# Reviewing a nanobody interface with a bacterial ABM domain-containing protein

A phenylalanine sits on a helix of the target, a bacterial ABM domain-containing protein, directly beside an aspartate. More hydrophobic side chains lie around it, with an arginine and a lysine toward one end of the site and an acidic loop toward the other.

Target sequence: MENETKYIISGEFKVKAEYRQTLIEMSLKLIPLSMQEAGCISYSFLEDKAREGHFLFFERWRSRKDIALHFDKPYFMSFANEFPNMIEGDATIEIHQITTTETV

Starting nanobody: QVKLEESGGGLVQAGGSLRLSCAASERLKSFYNMAWFRQAPGAEREFVAVISGSDGSTYYADSVKGRFTISRDNAKVTVYLQMNNLKREDTAVYFCAVGFLFDVEDTGSGYFYWGQGTQVTVSS

Co-folded model of the target and the binder:
């Protein structure tokens, strides 16, 4: 199953200081719901220890269709409605299609 | 909460042109994409065109490619759909939408905000 990851989503952003706790709480609720989706292989929420308030969502998905289904979930839409208000500036959100994976 | 308002619909003869506008209630972050969808009577909603918020890249449904142009005005956070050489099959309610996906198949999966729609009617 590890070689079945075909898509990676990365989302990087800096939280507004006054929204730090709220964003963390909302993100922690999002993760277990997302990981129950059949197309979700992993869903990580990380903070850069060298840069306080800088976060990364790192997600592994089986297909692009599974990503579209994820974005249609009510719990994701609720998060997406609030997310822009909680971050400084913009986020960098990328979807990477994987052609090969080498395990070392 | 973002609100979207479409305008510019109406009645036009086949071969004519219309320009639709979609105004957002607030400036959107660059990671949002803005799109047009349409729904003809008795049909499912279908994708028409999308423009990326980050770099302005565009993508079109095959049925409108070469005839429709999506564009935006950064100063007003307004998206336009220029529709040229209109055909009877373009008759539909046109919806503006905002979401994360750039090239969405068919029904608008992954779009969070939707306008009320504007009617376009193409007569023979």
């Amino acid at each position: 199953m590890e070689n079945e990851t075909k898509y990676i989503i990365s989302g990087e952003f800096k939280v507004k200081a006054e929204y730090r706790q709220t964003l963390i709480e909302m993100s922690l609720k999002l993760i277990p719901l997302s990981m129950q989706e059949a197309g979700c292989i992993s869903y990580s929420f990380l903070e850069d220890k060298a840069r306080e308030g800088h976060f990364l969502f790192f997600e592994r998905w089986r297909s692009r269709k599974d990503i579209a289904l994820h974005f249609d979930k009510p719990y994701f839409m609720s998060f997406a409605n609030e997310f822009p208000n909680m971050i400084e500036g913009d986020a960098t959100i990328e979807i990477h299609q994987i052609t090969t994976t080498e395990t070392v | 909460q973002v609100k979207l308002e479409e305008s510019g619909g109406g009645l036009v003869q086949a071969g004519g042109s219309l320009r639709l506008s979609c105004a957002a209630s607030e400036r959107l972050k660059s990671f949002y994409n803005m799109a047009w969808f349409r729904q003809a009577p008795g049909a499912e909603r279908e994708f028409v065109a999308v423009i990326s918020g980050s770099d302005g890249s565009t993508y079109y449904a095959d049925s409108v490619k070469g005839r429709f142009t999506i564009s935006r005005d950064n100063a007003k956070v307004t998206v336009y759909l220029q529709m040229n050489n209109l055909k009877r099959e373009d008759t539909a309610v046109y919806f503006c939408a905002v979401g994360f996906l750039f090239d969405v198949e068919d029904t608008g999966s992954g779009y969070f905000y939707w306008g009320q729609g504007t009617q376009v009617t193409v007569s023979s």

Numbering runs sequentially along each chain and follows no antibody scheme. All structures and binding effects here are computed, and experiments would be needed to confirm them.

That phenylalanine is target Phe71. In the starting model, the nanobody's CDR3 meets it with Phe100 and Leu101, and also reaches target Arg64, Asp72 and Asn81. CDR1 lies along target Pro84 and the following loop. Each mutant is compared with the parent, the best design at that point. Mutations are always in the nanobody.

## 1. S30Y/F112T

Ser30 in CDR1 hydrogen-bonds to target Asp90 through both backbone and side chain, while Phe112 in CDR3 rests against target Phe76, Met77 and Ala80. The calculation disfavors the pair. No reliable pose emerges, so a lost polar contact and a lost aromatic ring both remain possible causes.

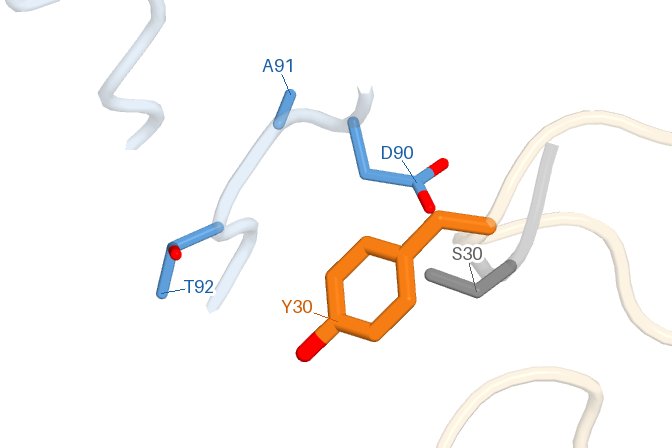
S30Y laid onto the parent's pose near target Asp90, Ala91 and Thr92, with the old side chain gray, the new one orange and the target's residues blue. These views use one predicted model apiece and draw its polar contacts as dashes; only those that persist from model to model count as bonds in the text.

## 2. S54K

Ser54 in CDR2 has no consistent contact with the target. Lysine here is favored by the calculation, and the mutant becomes the parent. Lys54 only grazes target Glu94. Attraction between opposite charges may help, though so faint a contact is thin evidence.

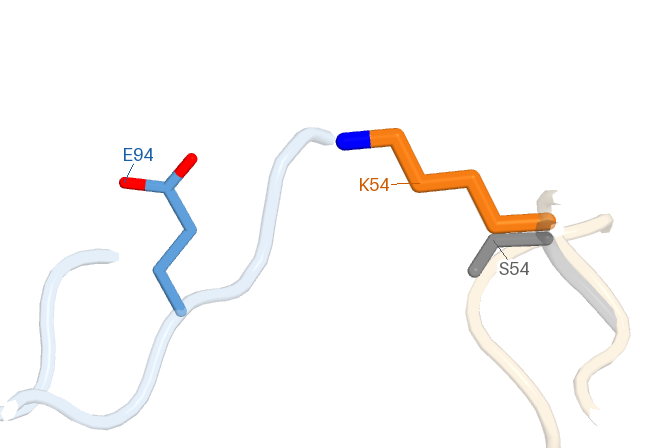
S54K beside target Glu94.

## 3. L101P

Leu101 in CDR3 lies against target Ala68 and Phe71. The mutation is strongly disfavored, and the nanobody cannot be placed with confidence. Proline shortens the hydrophobic reach, removes a backbone NH and restricts the loop, any of which could unseat CDR3.

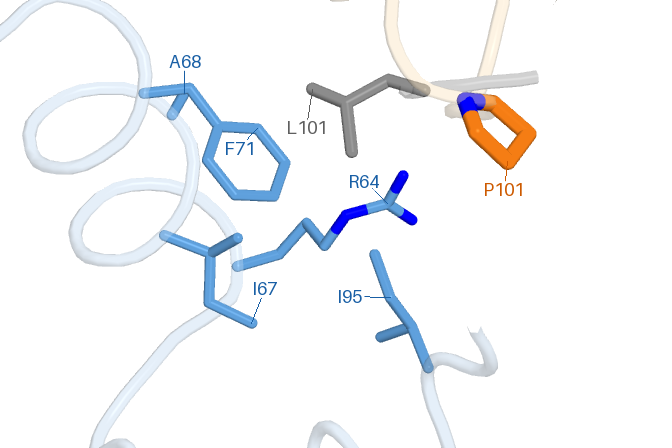
L101P among target Arg64, Ala68, Phe71 and Ile95.

## 4. F100L/G110W

In CDR3, Phe100 contacts target Phe71, Phe76 and Ile93, and the Gly110 backbone hydrogen-bonds to target Asp72. The calculation heavily disfavors this mutant and yields no dependable pose. Leucine may underfill the hydrophobic patch, while tryptophan may crowd the target helix.

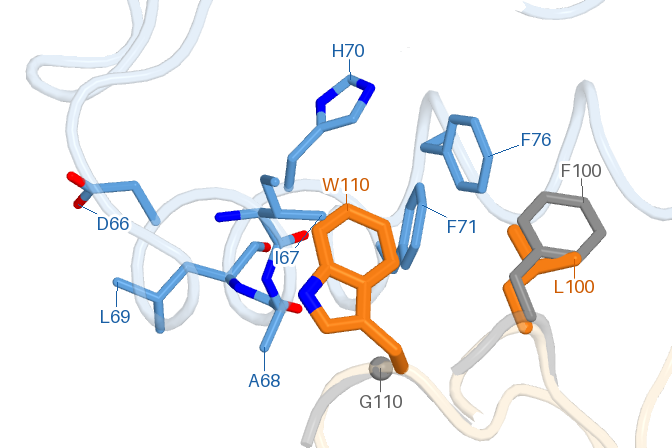
F100L/G110W laid onto the parent's pose near target Ala68, Phe71 and Phe76.

## 5. K29H/V104W

Lys29 in CDR1 touches target Pro84 and Asp90 and hydrogen-bonds to the backbone of target Gly89. Val104 in CDR3 just brushes target Arg64. Together the mutations are disfavored.

His29 bonds to the backbones of target Pro84 and Gly89, and Trp104 leans on target Arg64. Elsewhere, Phe100 gains target Ala80 and Tyr113 loses its packing against target Asn81. These contacts do not clearly explain the decline.

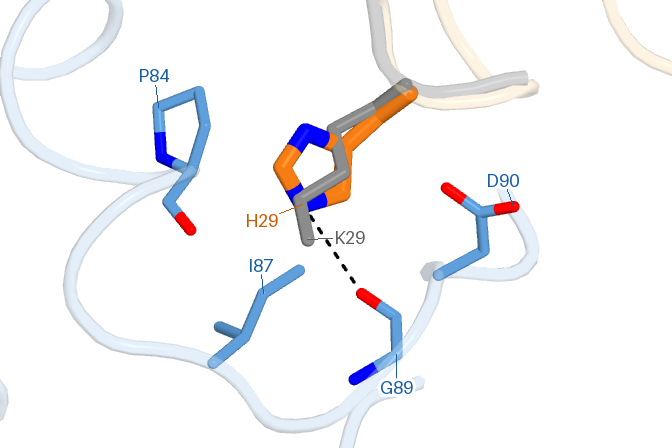
K29H near target Pro84, Ile87, Gly89 and Asp90.

## 6. K29Y/G110Q

Both original residues supply hydrogen bonds, Lys29 to the backbone of target Gly89 and Gly110 to target Asp72. Replacing them is strongly disfavored by the calculation. With the pose uncertain, one can only infer that a rigid ring substitutes poorly for lysine, or that glutamine lacks room.

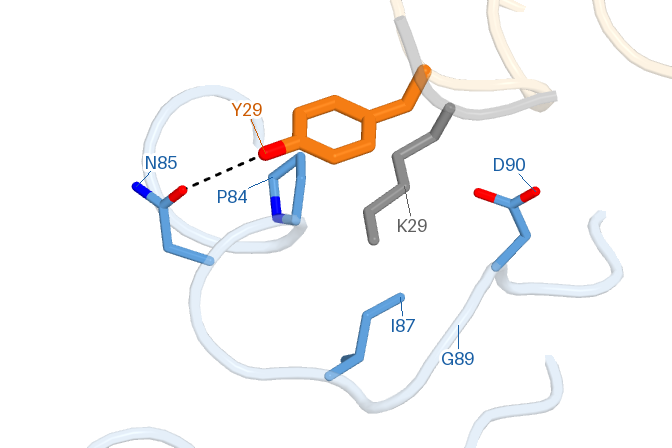
K29Y near target Pro84, Asn85, Gly89 and Asp90.

## 7. Y32L/D106F

Tyr32 in CDR1 sits against target Pro84, whereas Asp106 in CDR3 has no stable partner. The calculation favors this pair, and both mutations are carried forward.

Leu32 keeps the proline contact, and Phe106 now covers target Arg64, Lys65 and Ala68. Among other adjustments, Lys29 gains a bond to the backbone of target Ile87, and Ser30 loses its side-chain bond to target Asp90. The aliphatic stems of arginine and lysine can support a ring, which plausibly explains the gain, although neither mutation is tested alone.

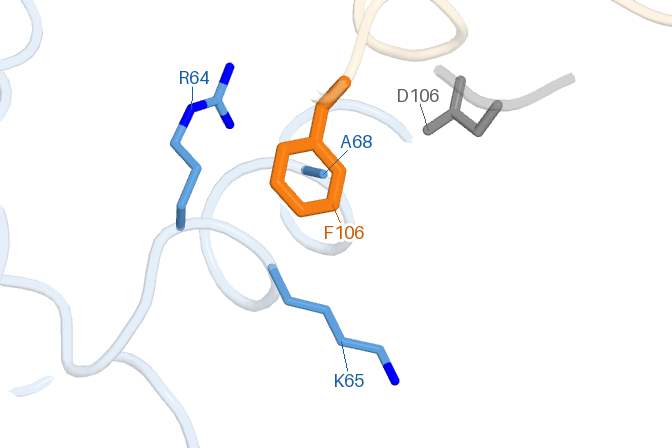
D106F with target Arg64, Lys65 and Ala68, the old nanobody laid onto the new pose.

## 8. L32Y/F112D

Leu32 touches target Pro84, and Phe112 now meets target Ala80, Asn81 and Pro84. This mutant is disfavored by a wide margin and has no trustworthy pose. Since earlier parents accommodate Tyr32, suspicion falls on Asp112, which would put a charge against a largely nonpolar surface.

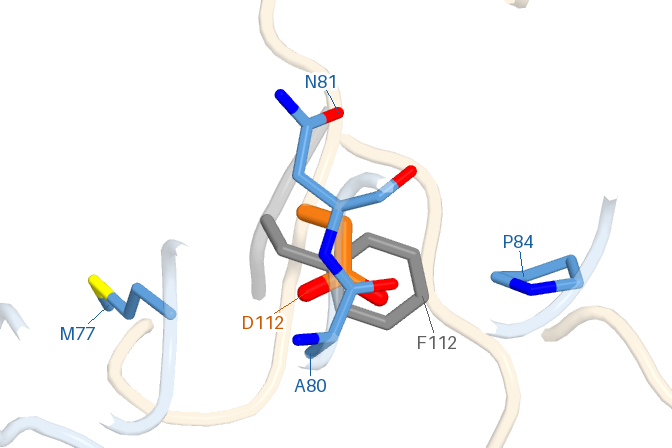
F112D laid onto the parent's pose near target Met77, Ala80, Asn81 and Pro84.

## 9. Y113H

Tyr113 in CDR3 rests on target Asn81 and hydrogen-bonds to its backbone. Histidine is disfavored by the calculation. His113 still forms a hydrogen bond with that asparagine, but the packing and backbone bond disappear, suggesting that the smaller ring does not reach far enough.

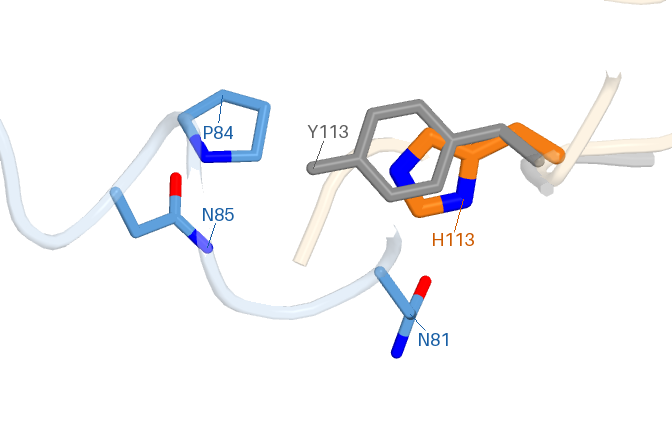
Y113H beside target Asn81, Pro84 and Asn85.

## 10. F112I

Phe112 spans target Ala80, Asn81 and Pro84. The calculation disfavors isoleucine in its place. Ile112 contacts target Met77 and Ala80 and gives up the other two partners. Hydrophobicity alone seems insufficient, perhaps because a flat ring covers this helical surface better than a branched chain.

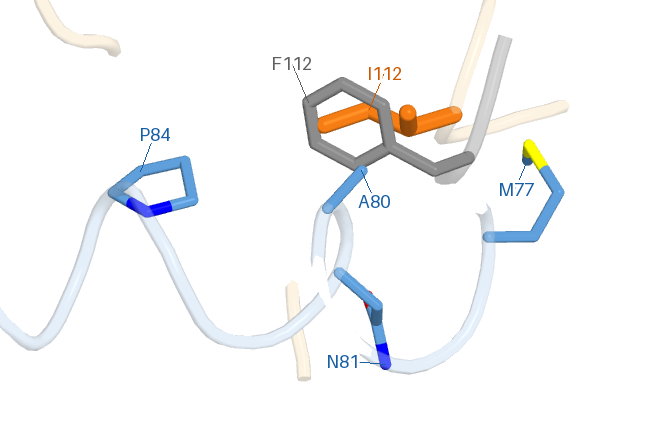
F112I among target Met77, Ala80, Asn81 and Pro84.

## 11. G110L/Y113F

Gly110 bonds through its backbone to target Asp72, and Tyr113 bonds to the backbone of target Asn81. The double mutation is strongly disfavored.

Both bonds vanish, although Leu110 reaches target Phe71 and Ile95 and Phe113 stays against target Asn81. Phe100 also loses target Phe76, and Phe106 loses target Lys65. The new hydrophobic contacts apparently cannot repay the missing bonds and disturbed packing.

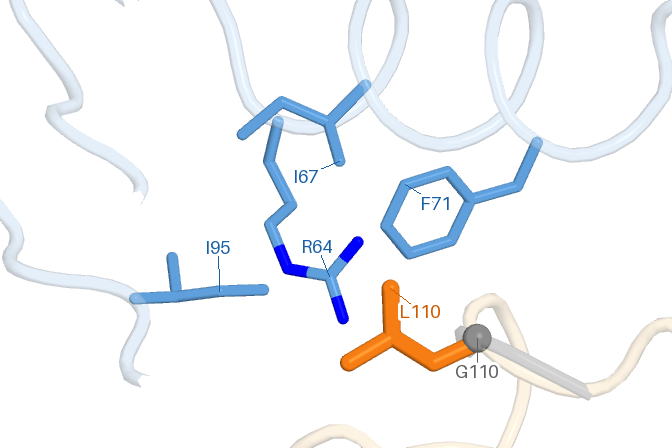
G110L with target Arg64, Ile67, Phe71 and Ile95, the old nanobody laid onto the new pose.

## 12. K29R/F31H

Lys29 hydrogen-bonds to the backbones of target Ile87 and Gly89. Its CDR1 neighbor Phe31 nestles among target Phe83, Pro84, Ile87, Asp90, Ala91 and Ile93. The calculation sharply disfavors the mutant, leaving its pose unresolved. Polar histidine probably suits this mostly hydrophobic pocket poorly, though the bulkier head of arginine may also contribute.

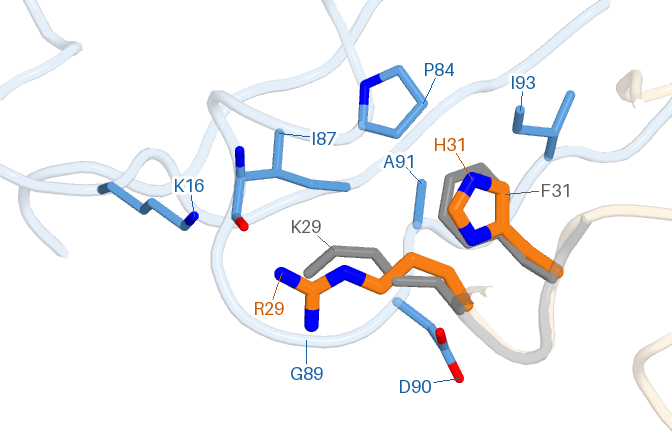
K29R/F31H laid onto the parent's pose near target Lys16, Pro84, Ile87 and Ile93.

## 13. L32D/G110L

Leu32 contacts target Pro84, and Gly110 holds its backbone bond to target Asp72. These mutations are heavily disfavored, and no convincing complex is modelled. Aspartate is a poor partner for a proline ring, and Leu110 may disturb CDR3 as it appears to in mutant 11.

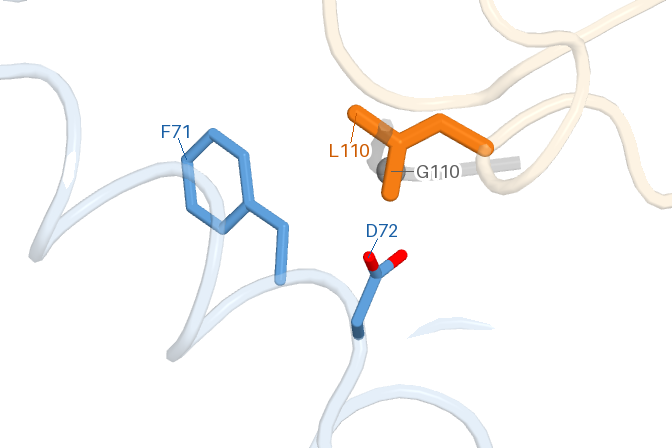
G110L beside target Phe71 and Asp72.

## 14. F106Y/Y113W

Phe106 lies across target Arg64, Lys65 and Ala68, while Tyr113 engages target Asn81. This combination is favored by the calculation and becomes the parent.

Tyr106 keeps the same partners. Trp113 hydrogen-bonds to both backbone and side chain of target Asn81 and reaches target Pro84. Lys29 trades its packing on that proline for a bond to its backbone, while approaching the like charge of target Lys16. The larger indole is a plausible source of the gain, but its effect is not isolated.

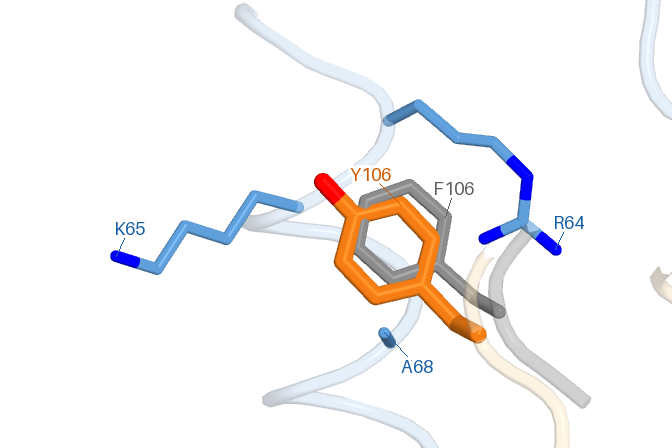
F106Y with target Arg64, Lys65 and Ala68.

## 15. L32I/L101Y

Leu32 rests on target Pro84, and Leu101 on target Phe71. The calculation strongly disfavors changing them this way. Ile32 retains the proline, and Tyr101 spreads over target Ile67, Ala68, Phe71 and Ile95, but Phe100 loses target Phe71. The tyrosine may be winning its contacts at its neighbor's expense, though branching at position 32 could also matter.

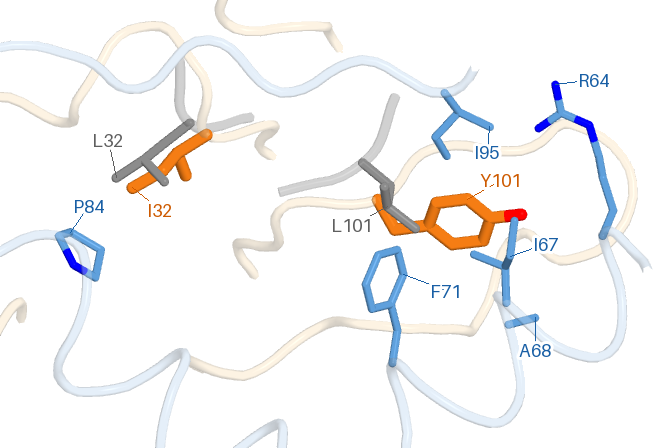
L32I/L101Y with target Ile67, Ala68, Phe71, Pro84 and Ile95.

## 16. D103P/Y111F

In CDR3, Asp103 forms a salt bridge with target Arg64, and Tyr111 skims target Met77. The pair is disfavored.

Pro103 has no lasting contact, and Phe111 remains peripheral. Phe112 picks up target Met77, but Phe100 loses target Phe71 and Gly110 loses its bond to target Asp72. The missing salt bridge and a reshaped loop are both likely costs.

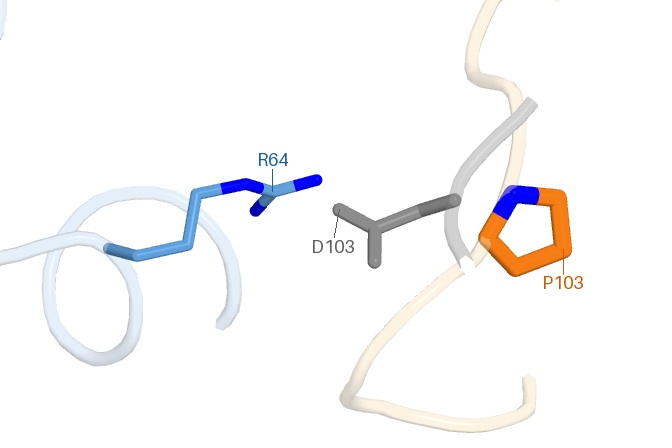
D103P beside target Arg64.

## 17. G110S

Gly110, whose backbone bonds to target Asp72, is here mutated alone. Serine is strongly disfavored by the calculation. Ser110 touches target Phe71, the backbone bond is gone, and Phe100 loses its own contact with that ring. Even a small side chain seems to obstruct the close approach, or the backbone shape, that glycine permits.

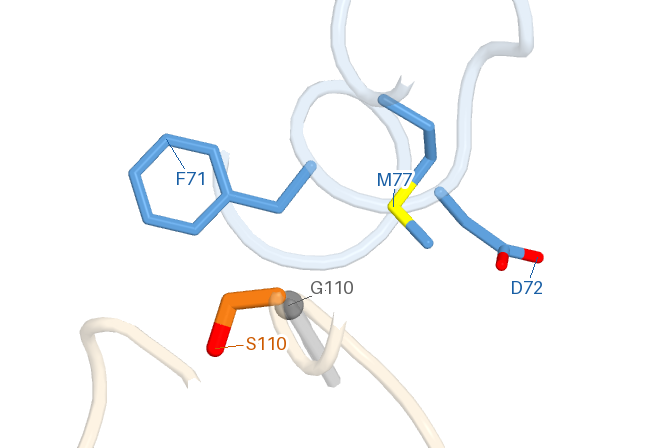
G110S near target Phe71, Asp72 and Met77.

## 18. S30T

Ser30 now bonds to target Asp90 through its backbone only. The calculation is essentially indifferent to threonine, so the parent stays. Thr30 keeps that bond and adds one from its side chain, which may gain little if it merely replaces bonds to water.

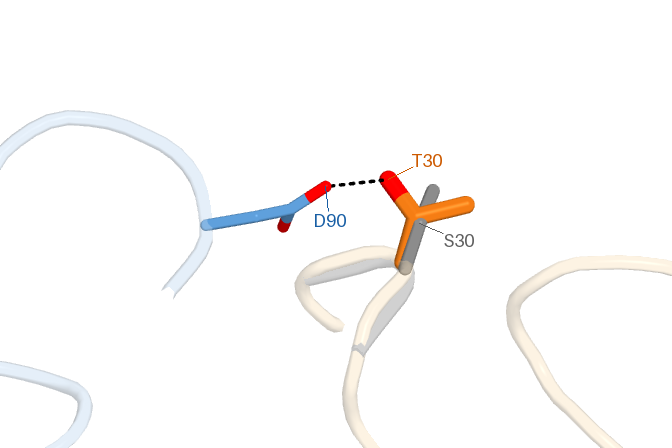
S30T beside target Asp90.

## 19. K29W/F112V

Lys29 bonds to the backbones of target Pro84, Ile87 and Gly89, close to target Lys16. Phe112 contacts target Ala80 and Pro84. The mutant is disfavored by a large margin.

The nanobody shifts, with Trp29 occupying much of Phe31's pocket and Phe31 losing target Phe83 and Pro84. Val112 lands on target Phe71, Phe76 and Met77. Competition between the CDR1 rings, lost lysine bonds and the smaller side chain at 112 could all contribute.

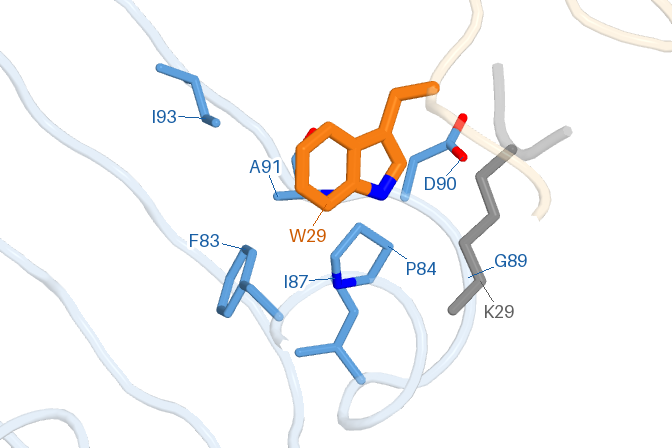
K29W among target Phe83, Pro84, Ile87, Asp90 and Ala91.

## The resulting design

The best design is mutant 14, which carries Y32L/S54K/D106Y/Y113W relative to the start. The calculation strongly favors it over the starting nanobody and models its interface with confidence.

Final sequence: QVKLEESGGGLVQAGGSLRLSCAASERLKSFLNMAWFRQAPGAEREFVAVISGKDGSTYYADSVKGRFTISRDNAKVTVYLQMNNLKREDTAVYFCAVGFLFDVEYTGSGYFWWGQGTQVTVSS

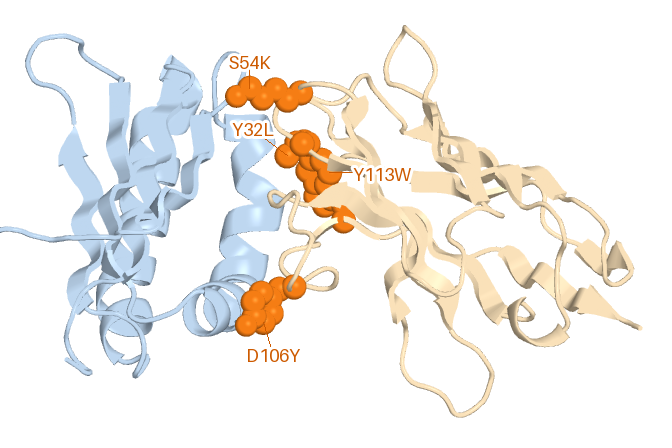
The whole final complex, with the target pale blue, the nanobody pale orange and the side chains that differ from the start as orange spheres.

## What this target wants from a binder

The predictions favor an interface built on two nanobody phenylalanines. Phe31 fills the pocket around target Phe83, Ile87 and Ile93, and Phe100 meets target Phe71, Phe76 and Phe83. Their importance is inferred from contacts and paired mutations. The evidence for Gly110 is more direct: its backbone bonds to target Asp72, and every mutant that replaces it is strongly disfavored, including serine alone.

Around this core, the predictions favor leucine at 101 and phenylalanine at 112. The favored pairs combine leucine at 32 with an aromatic ring at 106, over target Arg64 and Lys65, and then tyrosine at 106 with tryptophan at 113, against target Asn81 and Pro84. The preferred polar residues are Lys29 along the backbone of the target loop, Asp103 opposite target Arg64, and Lys54 near target Glu94. Position 30 accepts serine or threonine.

The calculation argues against proline at 101 or 103, smaller side chains at 112 or 113, and combinations that put aspartate at 32 or 112. It also disfavors the mutants that add bulk at 29 or 101. Extra contacts appear most useful on uncovered target surface, and they tend to accompany weaker predicted binding when they displace Phe31 or Phe100.